# Designing an antibody Fv against an actinomycete N-acetyltransferase domain-containing protein

Target: MTDAAEQHRYEGRVDGQLAAIAEYIATPDLVVFTHTEVLPGHEGRGIASQLVHQALDDVRRQGSKVLPLCPFVAGWMQRHSEGYGDLEYRSRTTITASTG

Starting heavy (HC) and light (LC) chains, each numbered sequentially: VH: QVQLVQSGAEVKKPGASVKVSCKASGYTFTDYFMNWVRQAPGQGLEWMGNILPAISLTNYNEKFKNRVTMTRDTSTSTVYMELSSLRSEDTAVYYCARLKKGGLDYWGQGTLVTVSS VL: DIVMTQSPDSLAVSLGERATINCKSSQSLLESDDGKNELTWYQQKPGQPPKLLIYWGSTRASGVPDRFSGSGSGTDFTLTISSLQAEDVAVYYCQNYDIFASTFGGGTKVEIK

In silico complex, binder last:
């Protein structure tokens, strides 16, 4: 995994070939993941899941939070919420549905 | 260094719309949330919403959601806030402000919008 | 929505004396992962935009004099001016910033007695 900051994406490579990307917008307050893609010829190998795992570990090392606008990243974080739920940017605003 | 320069004061009638601009300089415009905050005469600060210019991601205070639109022009490093269906209680100074580390670290000079019959 | 409640509404303090401003939130602002409180303080002098003083509950912004300090955690926060100066006459606001929703306190006006 490589953080290609000039392209605003994490890159995953297999045998030197670009195999997956996770695009982001980095702000001082959080990292917004916008798109995840597995390139042709690399489908079905779990490469995007591995890339997202490594990318989120990198965001944690940077001390930042994640806003997962990308459905793939959002789903991954949901499935791994025990270890990665703390990394997700969450609204403190609570809708109180029933009490006055 | 970092500067946020807003458009000039406006006088509007009830029912009209106003569009306030905020031109940013001295930093990477697309990578910071830009916020709009207003202050009615003699009153406190009220958050209206924000925009992330890189992708035009907007978040609005529910109070204004149906009347406010925030946009940006990346070629001029400018954000805009448009408020429609103006009422007298919308008379206020409108500020743009940049988010960094959970705080609004740079503010525009403010734009007075007066809504009167 | 988070409600931010400041007290007092106004405060008169003699030059060189300590000014204390309180802010209470309706929900905890403490981020469990990093121990940071998402609570910010601003100073607004007449005719000027607000100026950032303190972020994360207690971290002074660049250029802010040492006499300004923030303390507290969770739901109860305090801004202290240890020795009030003439240029500190202003209205002070606390804020919780959330990307999806932000709330300011009602403000505390500080005057010289």
């Amino acid at each position: 995994m490589t953080d290609a900051a000039e392209q605003h994406r994490y890159e995953g490579r297999v045998d030197g070939q670009l195999a997956a990307i996770a695009e982001y917008i980095a702000t001082p307050d959080l990292v917004v993941f916008t798109h995840t893609e597995v390139l042709p010829g690399h489908e079905g190998r779990g490469i995007a899941s591995q890339l997202v795992h490594q990318a989120l570990d990198d965001v944690r090392r940077q001390g930042s939070k994640v806003l997962p606008l990308c459905p793939f990243v959002a789903g991954w974080m949901q499935r791994h919420s025990e270890g990665y739920g703390d990394l997700e940017y969450r609204s403190r605003t609570t809708i109180t549905a029933s009490t006055g | 260094q970092v500067q946020l320069v807003q458009s000039g004061a406006e006088v509007k009638k009830p029912g009209a719309s106003v569009k306030v601009s905020c031109k940013a300089s001295g930093y990477t415009f697309t990578d910071y949330f830009m916020n709009w905050v207003r202050q009615a005469p003699g009153q406190g600060l009220e958050w209206m919403g924000n925009i992330l210019p890189a992708i035009s991601l907007t978040n609005y205070n529910e109070k204004f959601k149906n009347r406010v639109t925030m946009t940006r022009d990346t070629s001029t490093s400018t954000v805009y806030m448009e408020l429609s269906s103006l009422r007298s209680e919308d008379t206020a100074v409108y500020y743009c402000a940049r988010l960094k580390k959970g705080g609004l670290d740079y503010w525009g000079q403010g734009t007075l919008v007066t809504v009167s019959s | 929505d988070i409600v931010m409640t400041q007290s007092p509404d106004s405060l008169a303090v003699s030059l060189g004396e300590r000014a204390t401003i309180n802010c209470k939130s309706s929900q905890s602002l403490l981020e469990s992962d990093d121990g940071k409180n998402e609570l910010t303080w601003y100073q607004q002098k007449p005719g000027q935009p607000p100026k950032l003083l303190i972020y994360w509950g207690s971290t002074r912004a660049s250029g802010v004099p040492d006499r300004f300090s923030g303390s507290g955690s969770g739901t109860d926060f305090t801004l202290t001016i240890s020795s009030l100066q003439a240029e500190d006459v202003a209205v002070y606001y606390c804020q919780n910033y959330d990307i999806f929703a932000s709330t300011f306190g009602g403000g505390t006006k500080v005057e010289i007695k």

All structures and effects described here are computed predictions, plausible but untested by experiment.

## The rim around target P28 and D29

The first variant is HC A54L/L99S with LC E38A. Originally, HC A54 rests on target I25, HC L99 lies against target D29, and LC E38 grazes target R92. Predicted affinity is lower. Leucine still touches I25, but serine hardly reaches D29, so one possible cost is a side chain too short for that position.

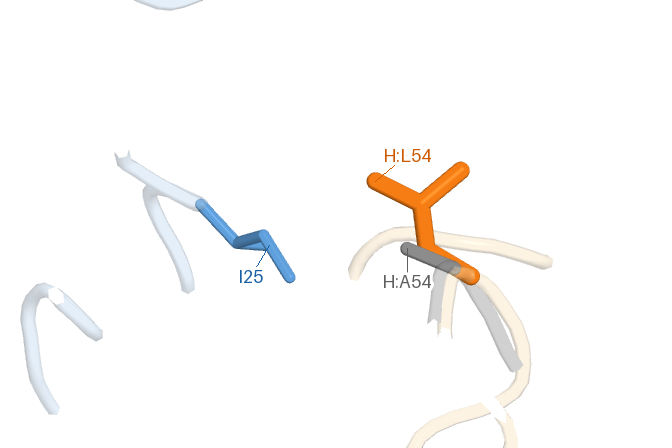
HC A54L beside target I25, with the old side chain gray, the new one orange and target residues blue. Only one of the repeated predictions is pictured each time, with dashes for its possible hydrogen bonds; some don't hold up in repeat predictions, and the text doesn't count them.

Returning to the start, HC L99P with LC Y97E replaces the same leucine and a tyrosine that brushes target Y89. This variant is expected to be a much weaker binder. Neither new residue holds a steady contact, and proline may also distort the loop facing D29.

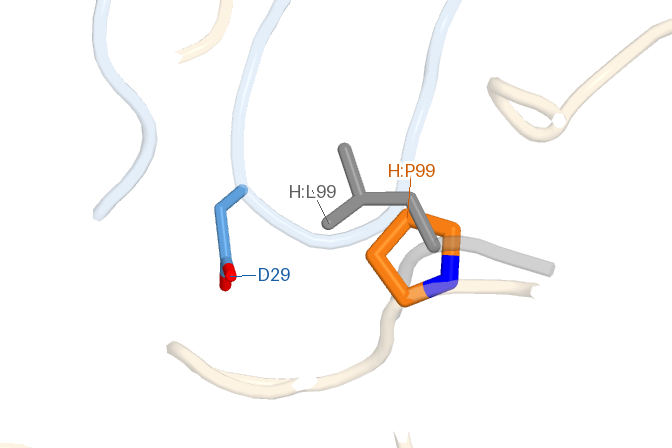
HC L99P near target D29.

HC Y32K with LC D33E changes a ring lying on target P28 and an aspartate that pairs with target K65 near the like-charged target D86. Predicted affinity is far lower. Lysine still touches P28, while glutamate loses the salt bridge and presses against D86, probably an unfavorable meeting of acids.

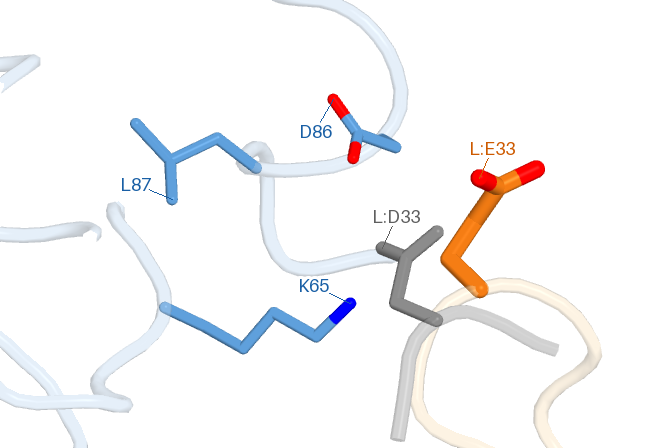
LC D33E among target K65, D86 and L87.

HC Y32K comes next with LC Q27D/D98E. LC Q27 skims target R92, and LC D98 hydrogen-bonds to target S91 and the R92 backbone. The model gives lower affinity. LC D27 has no stable contact, and LC E98 keeps S91 but loses the backbone bond. The shared Y32K swap hints that target P28 prefers a flat ring to a flexible chain.

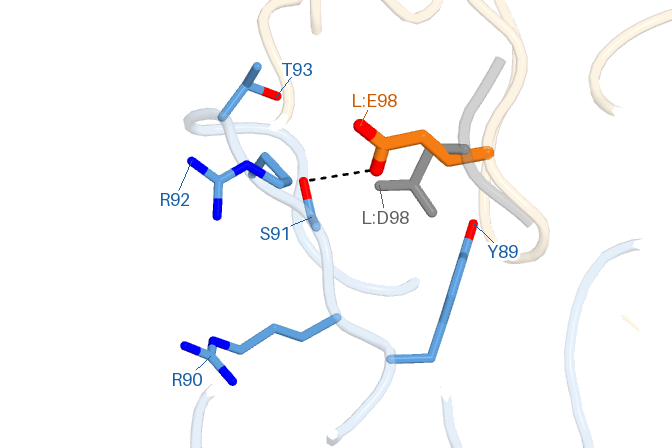
LC D98E beside target residues Y89 through T93.

## Charged residues and their neighbors

Another variant combines HC D31H/L99K with LC N96D. HC D31 lightly touches target A26, T27 and P28, HC L99 meets target D29, and LC N96 has no steady partner. Predicted affinity is higher, and this becomes the current lead. Histidine settles on target I25, HC K99 forms a salt bridge with D29, and LC D96 forms one with target R92. These complementary charges plausibly outweigh the loss of backbone bonds from HC K101 and G102 to D29, although no swap is tested alone.

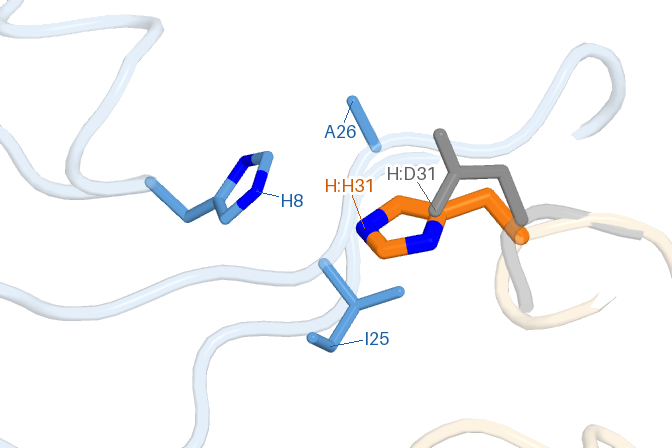
HC D31H near target H8, I25 and A26.

In this lead, HC L57 lies on the target's tail at A97, S98 and T99, while LC D33 still sits between target K65 and D86. HC L57Y with LC D33S is expected to be a stronger binder, and both swaps carry forward. Tyrosine covers target L67 and L69, and serine hydrogen-bonds to K65. The ring probably buries more hydrophobic surface, while serine keeps a polar link without repelling D86.

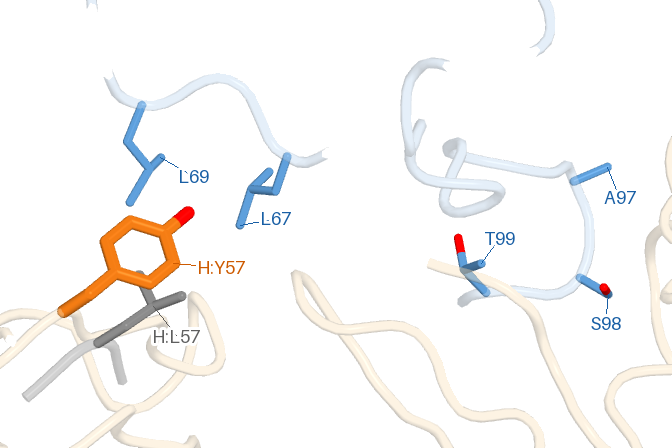
HC L57Y with target L67, L69, A97, S98 and T99.

HC H31S/K100G replaces the histidine on target I25 and a lysine resting on target P28. Predicted affinity is higher again, making this the current lead. Both new residues touch the target only lightly, but HC F33 regains target L30 and HC G102 recovers its backbone bond to target D29. Less bulk may let neighboring residues seat better.

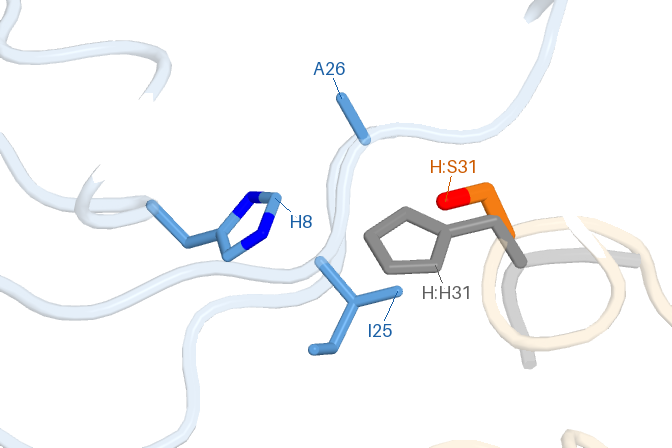
HC H31S near target H8, I25 and A26.

HC Y32S/K99F/G100S alters the ring on target P28, the salt bridge to target D29 and the glycine skimming both. The result is expected to be a weaker binder. All three replacements make only glancing contact, and HC F33 slips off target T27 and L30. Phenylalanine cannot pair with an acid, which likely contributes.

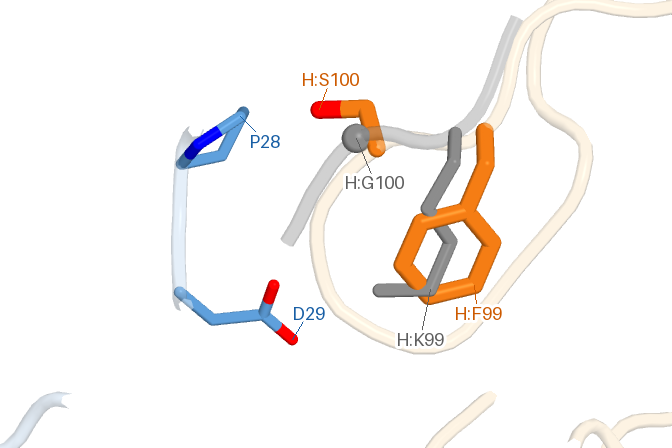
HC K99F and G100S beside target P28 and D29.

## The hydrophobic patch and the loop at target Y89

HC G100L with LC S28L/F100M changes that glycine, a serine grazing target R92, and a ring set against target L67, Y89 and S91. Predicted affinity is lower than the lead's. Methionine reaches target L30 but leaves S91, and LC L28 remains peripheral. HC L100 touches target P28 while HC G102 loses its bond to target D29, suggesting that bulk disturbs this loop.

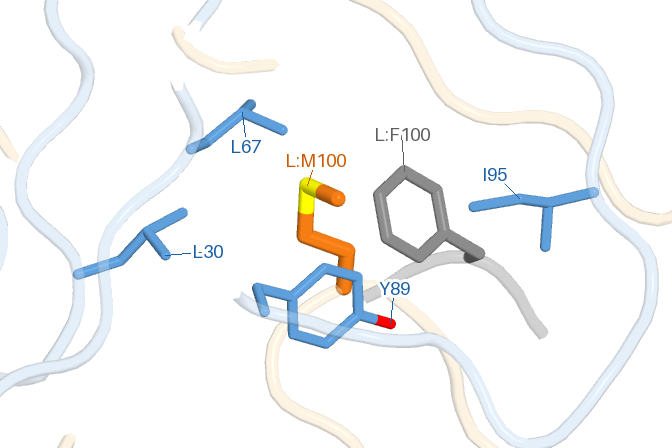
LC F100M with target L30, L67, Y89 and I95, the old binder overlaid on the new pose.

LC Y97I/D98N replaces a tyrosine whose backbone bonds to target R92 and an aspartate that bonds to target Y89, S91 and the R92 backbone. Predicted affinity is about the same, so the lead stays. Of those bonds, only the one to Y89 survives, but a new salt bridge from LC E38 to R92 may compensate.

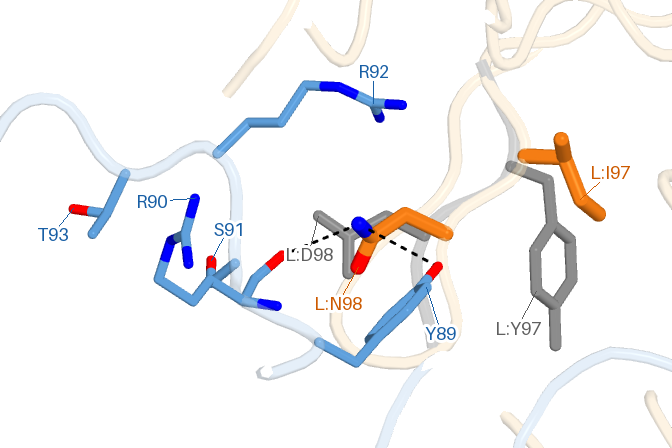
LC D98N and Y97I along target residues Y89 through T93.

The next variant is HC I55R with LC S28Q/I99P. HC I55 contacts target T34, and LC S28 brushes target R92. LC I99 nestles against target L30 and Y89, with a backbone bond to the latter. A much weaker binder is predicted. Arginine adds target I25 and glutamine finds no steady partner. Proline, lacking an amide hydrogen, loses the Y89 bond and also leaves L30. That loss and the broken links from LC E31 and S33 to target K65 are likely costs.

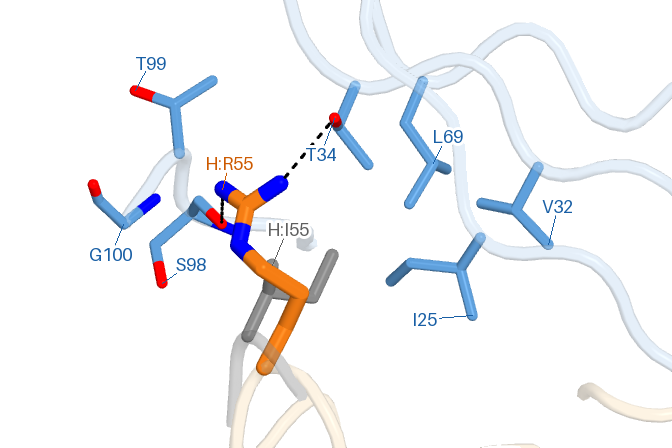
HC I55R near target I25, V32, T34, L69 and the tail from S98 to G100.

HC F33Y with LC S28V modifies the ring on target T27 and L30, along with the serine near target R92. Predicted affinity is lower. Valine stays marginal, and tyrosine keeps T27 but loses L30, perhaps because its hydroxyl suits this hydrophobic spot poorly.

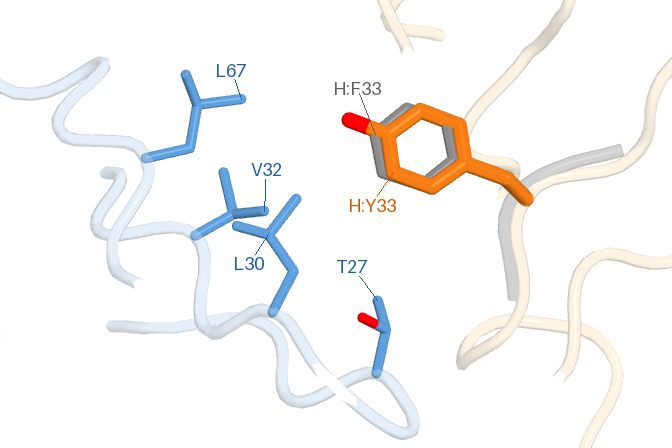
HC F33Y among target T27, L30, V32 and L67.

HC S31V/Y57I replaces the serine skimming target I25 through P28 and the tyrosine spanning target L67 and L69. This too is expected to be a weaker binder. Valine meets I25, but isoleucine reaches only L69, and HC L52 leaves target V32. The broader ring seems better at covering both leucines.

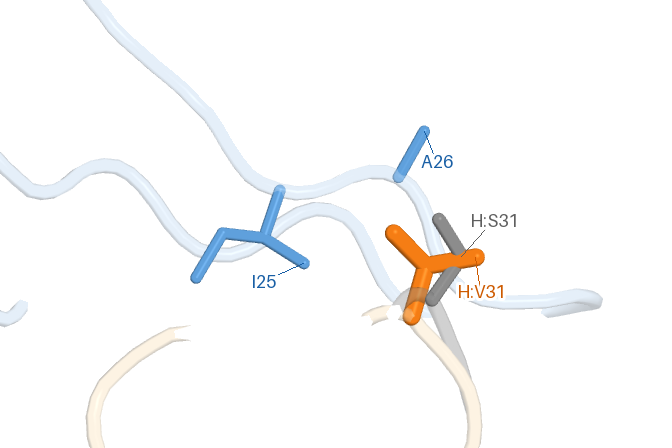
HC S31V beside target I25 and A26.

LC S33Y/D98E/I99V changes the serine bonded to target K65, the aspartate bonded to target Y89, S91 and R92, and the isoleucine on target L30 and Y89. Predicted affinity is essentially unchanged, and the lead is kept. Tyrosine lies across target K65, D86 and L87 and bonds to the target S64 backbone, while glutamate forms a salt bridge with R92. Valine keeps the Y89 backbone bond but loses L30, so gains and losses may cancel.

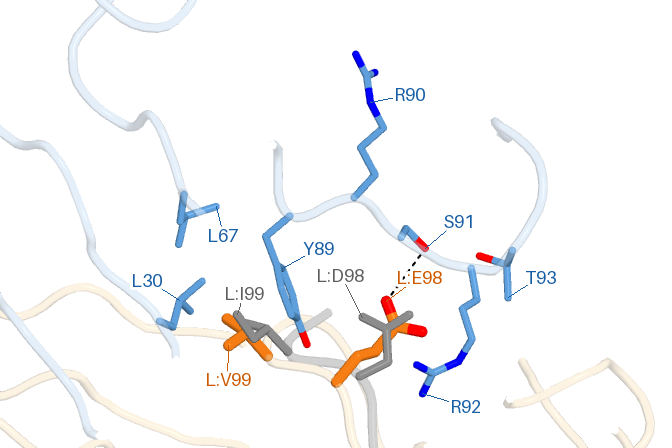
LC D98E and I99V with target L30, L67 and Y89 through T93.

## The strand at target I25 and the surrounding loops

HC L52W with LC E31W replaces a leucine on target I25 and V32 and a glutamate paired with target K65. Predicted affinity is much lower. HC W52 adds target A26 and T27, but its neighbors HC A54, I55 and Y57 lose target I25, T34 and L69, respectively, which suggests crowding. LC W31 touches K65 and target Y89 but cannot form a salt bridge, although LC D34 supplies one.

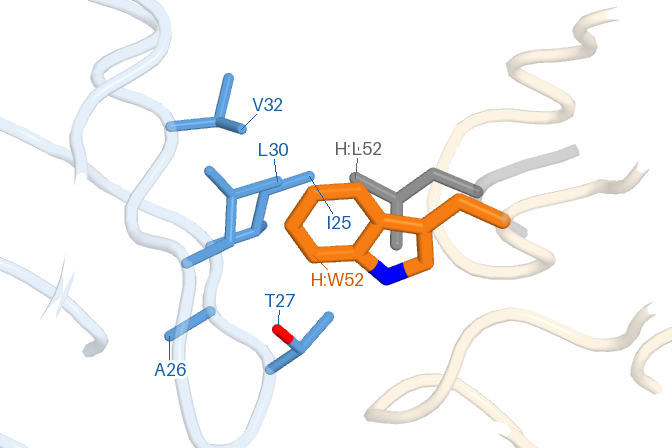
HC L52W against target I25, A26, T27, L30 and V32.

HC S31F/G100Y with LC I99M changes the two small residues near target P28 and the isoleucine on target L30 and Y89. This variant is expected to be a far weaker binder. Phenylalanine reaches target H8 and I25, tyrosine meets P28, and methionine adds target L67 while keeping the old contacts. However, HC G102 loses its bond to target D29 and HC L52 leaves target V32. The extra bulk may unseat the heavy chain.

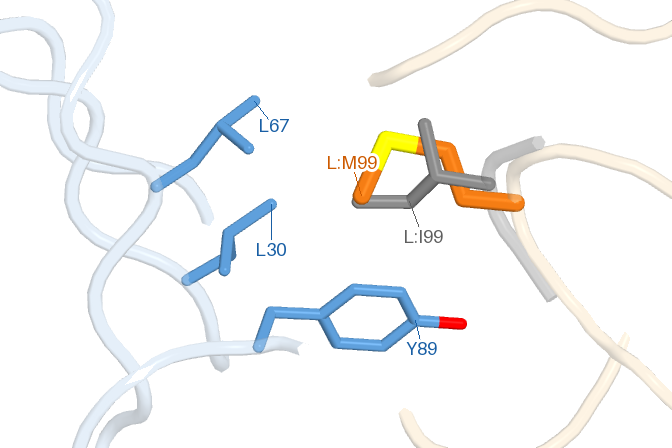
LC I99M among target L30, L67 and Y89.

HC G102Y with LC S28D replaces the glycine whose backbone bonds to target D29 and the serine grazing target R92. Predicted affinity holds about level, leaving the lead in place. Tyrosine makes no lasting contact, and aspartate remains peripheral. New heavy-chain contacts with the target's tail may offset the lost bond, which is apparently dispensable here.

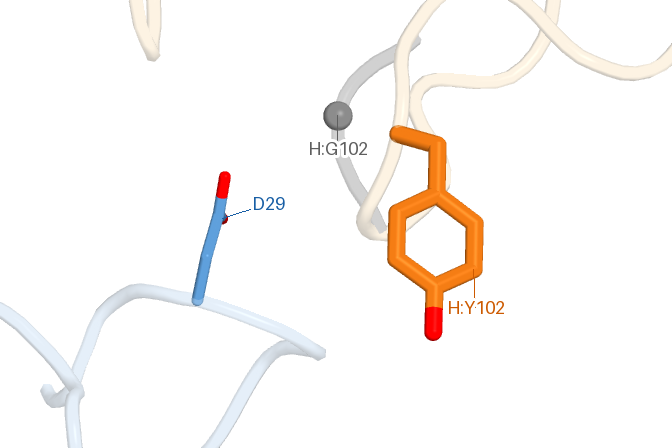
HC G102Y near target D29.

LC Q27Y/Y97D/I99F changes a glutamine brushing target R92, the tyrosine bonded to R92 through its backbone, and the isoleucine on target L30 and Y89. Predicted affinity is similar, and the swaps are not adopted. The new residues preserve these contacts. LC D97 sits near the like-charged target D29, a cost that a new salt bridge from LC D98 to R92 may balance.

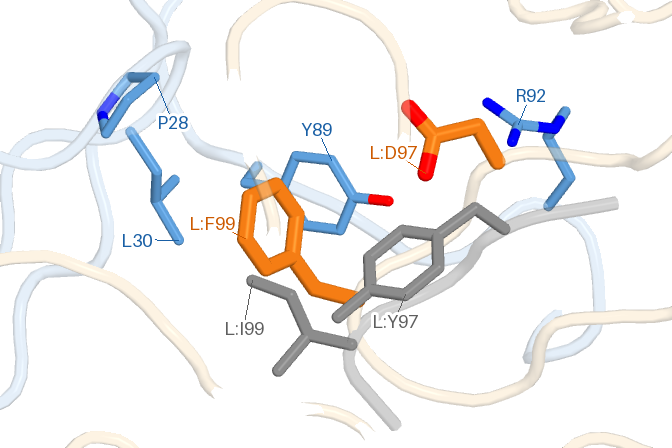
LC I99F and Y97D with target P28, L30, Y89 and R92.

## What the target wants from a binder

The best design carries HC D31S/L57Y/L99K/K100G and LC D33S/N96D. Its modelled interface is confident, and its predicted affinity is far higher than at the start.

Final sequences: VH: QVQLVQSGAEVKKPGASVKVSCKASGYTFTSYFMNWVRQAPGQGLEWMGNILPAISYTNYNEKFKNRVTMTRDTSTSTVYMELSSLRSEDTAVYYCARKGKGGLDYWGQGTLVTVSS VL: DIVMTQSPDSLAVSLGERATINCKSSQSLLESSDGKNELTWYQQKPGQPPKLLIYWGSTRASGVPDRFSGSGSGTDFTLTISSLQAEDVAVYYCQDYDIFASTFGGGTKVEIK

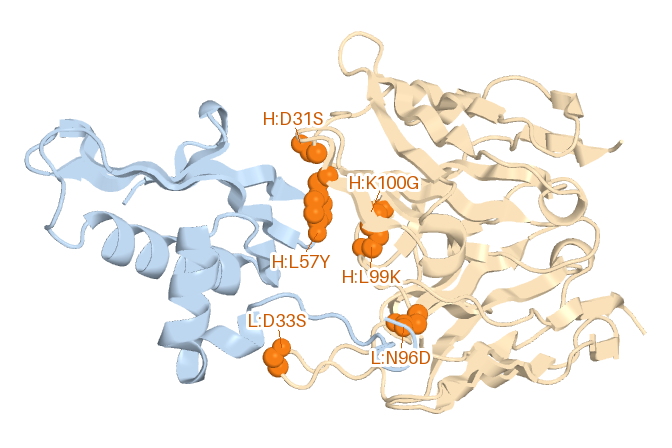
The final complex, with the target pale blue, the binder pale orange and side chains changed from the start as orange spheres.

Because the swaps come in groups, preferences at single positions are inferences. The predictions favor complementary charges: lysine at HC 99 for target D29, aspartate at LC 96 for target R92, and glutamate at LC 31 for target K65. At LC 33, close to target D86, they favor a neutral hydrogen-bonding residue over an acid.

They also favor rings at HC Y32 on target P28, HC F33 on target T27 and L30, HC Y57 on target L67 and L69, and LC F100 on target L67 and Y89. HC L52 supplies a medium-sized hydrophobic side chain for target I25 and V32. LC D98 bonds along the target Y89 loop, though asparagine or glutamate can be accommodated. LC 99 accepts isoleucine, valine or phenylalanine, each keeping the backbone bond to Y89.

Serine at HC 31 and glycine at HC 100 fare best, so bulky hydrophobic residues there are best avoided, as are tryptophan at HC 52 and proline at position 99 of either chain. A larger side chain that touches more of this target often comes with lost contacts nearby and lower predicted affinity.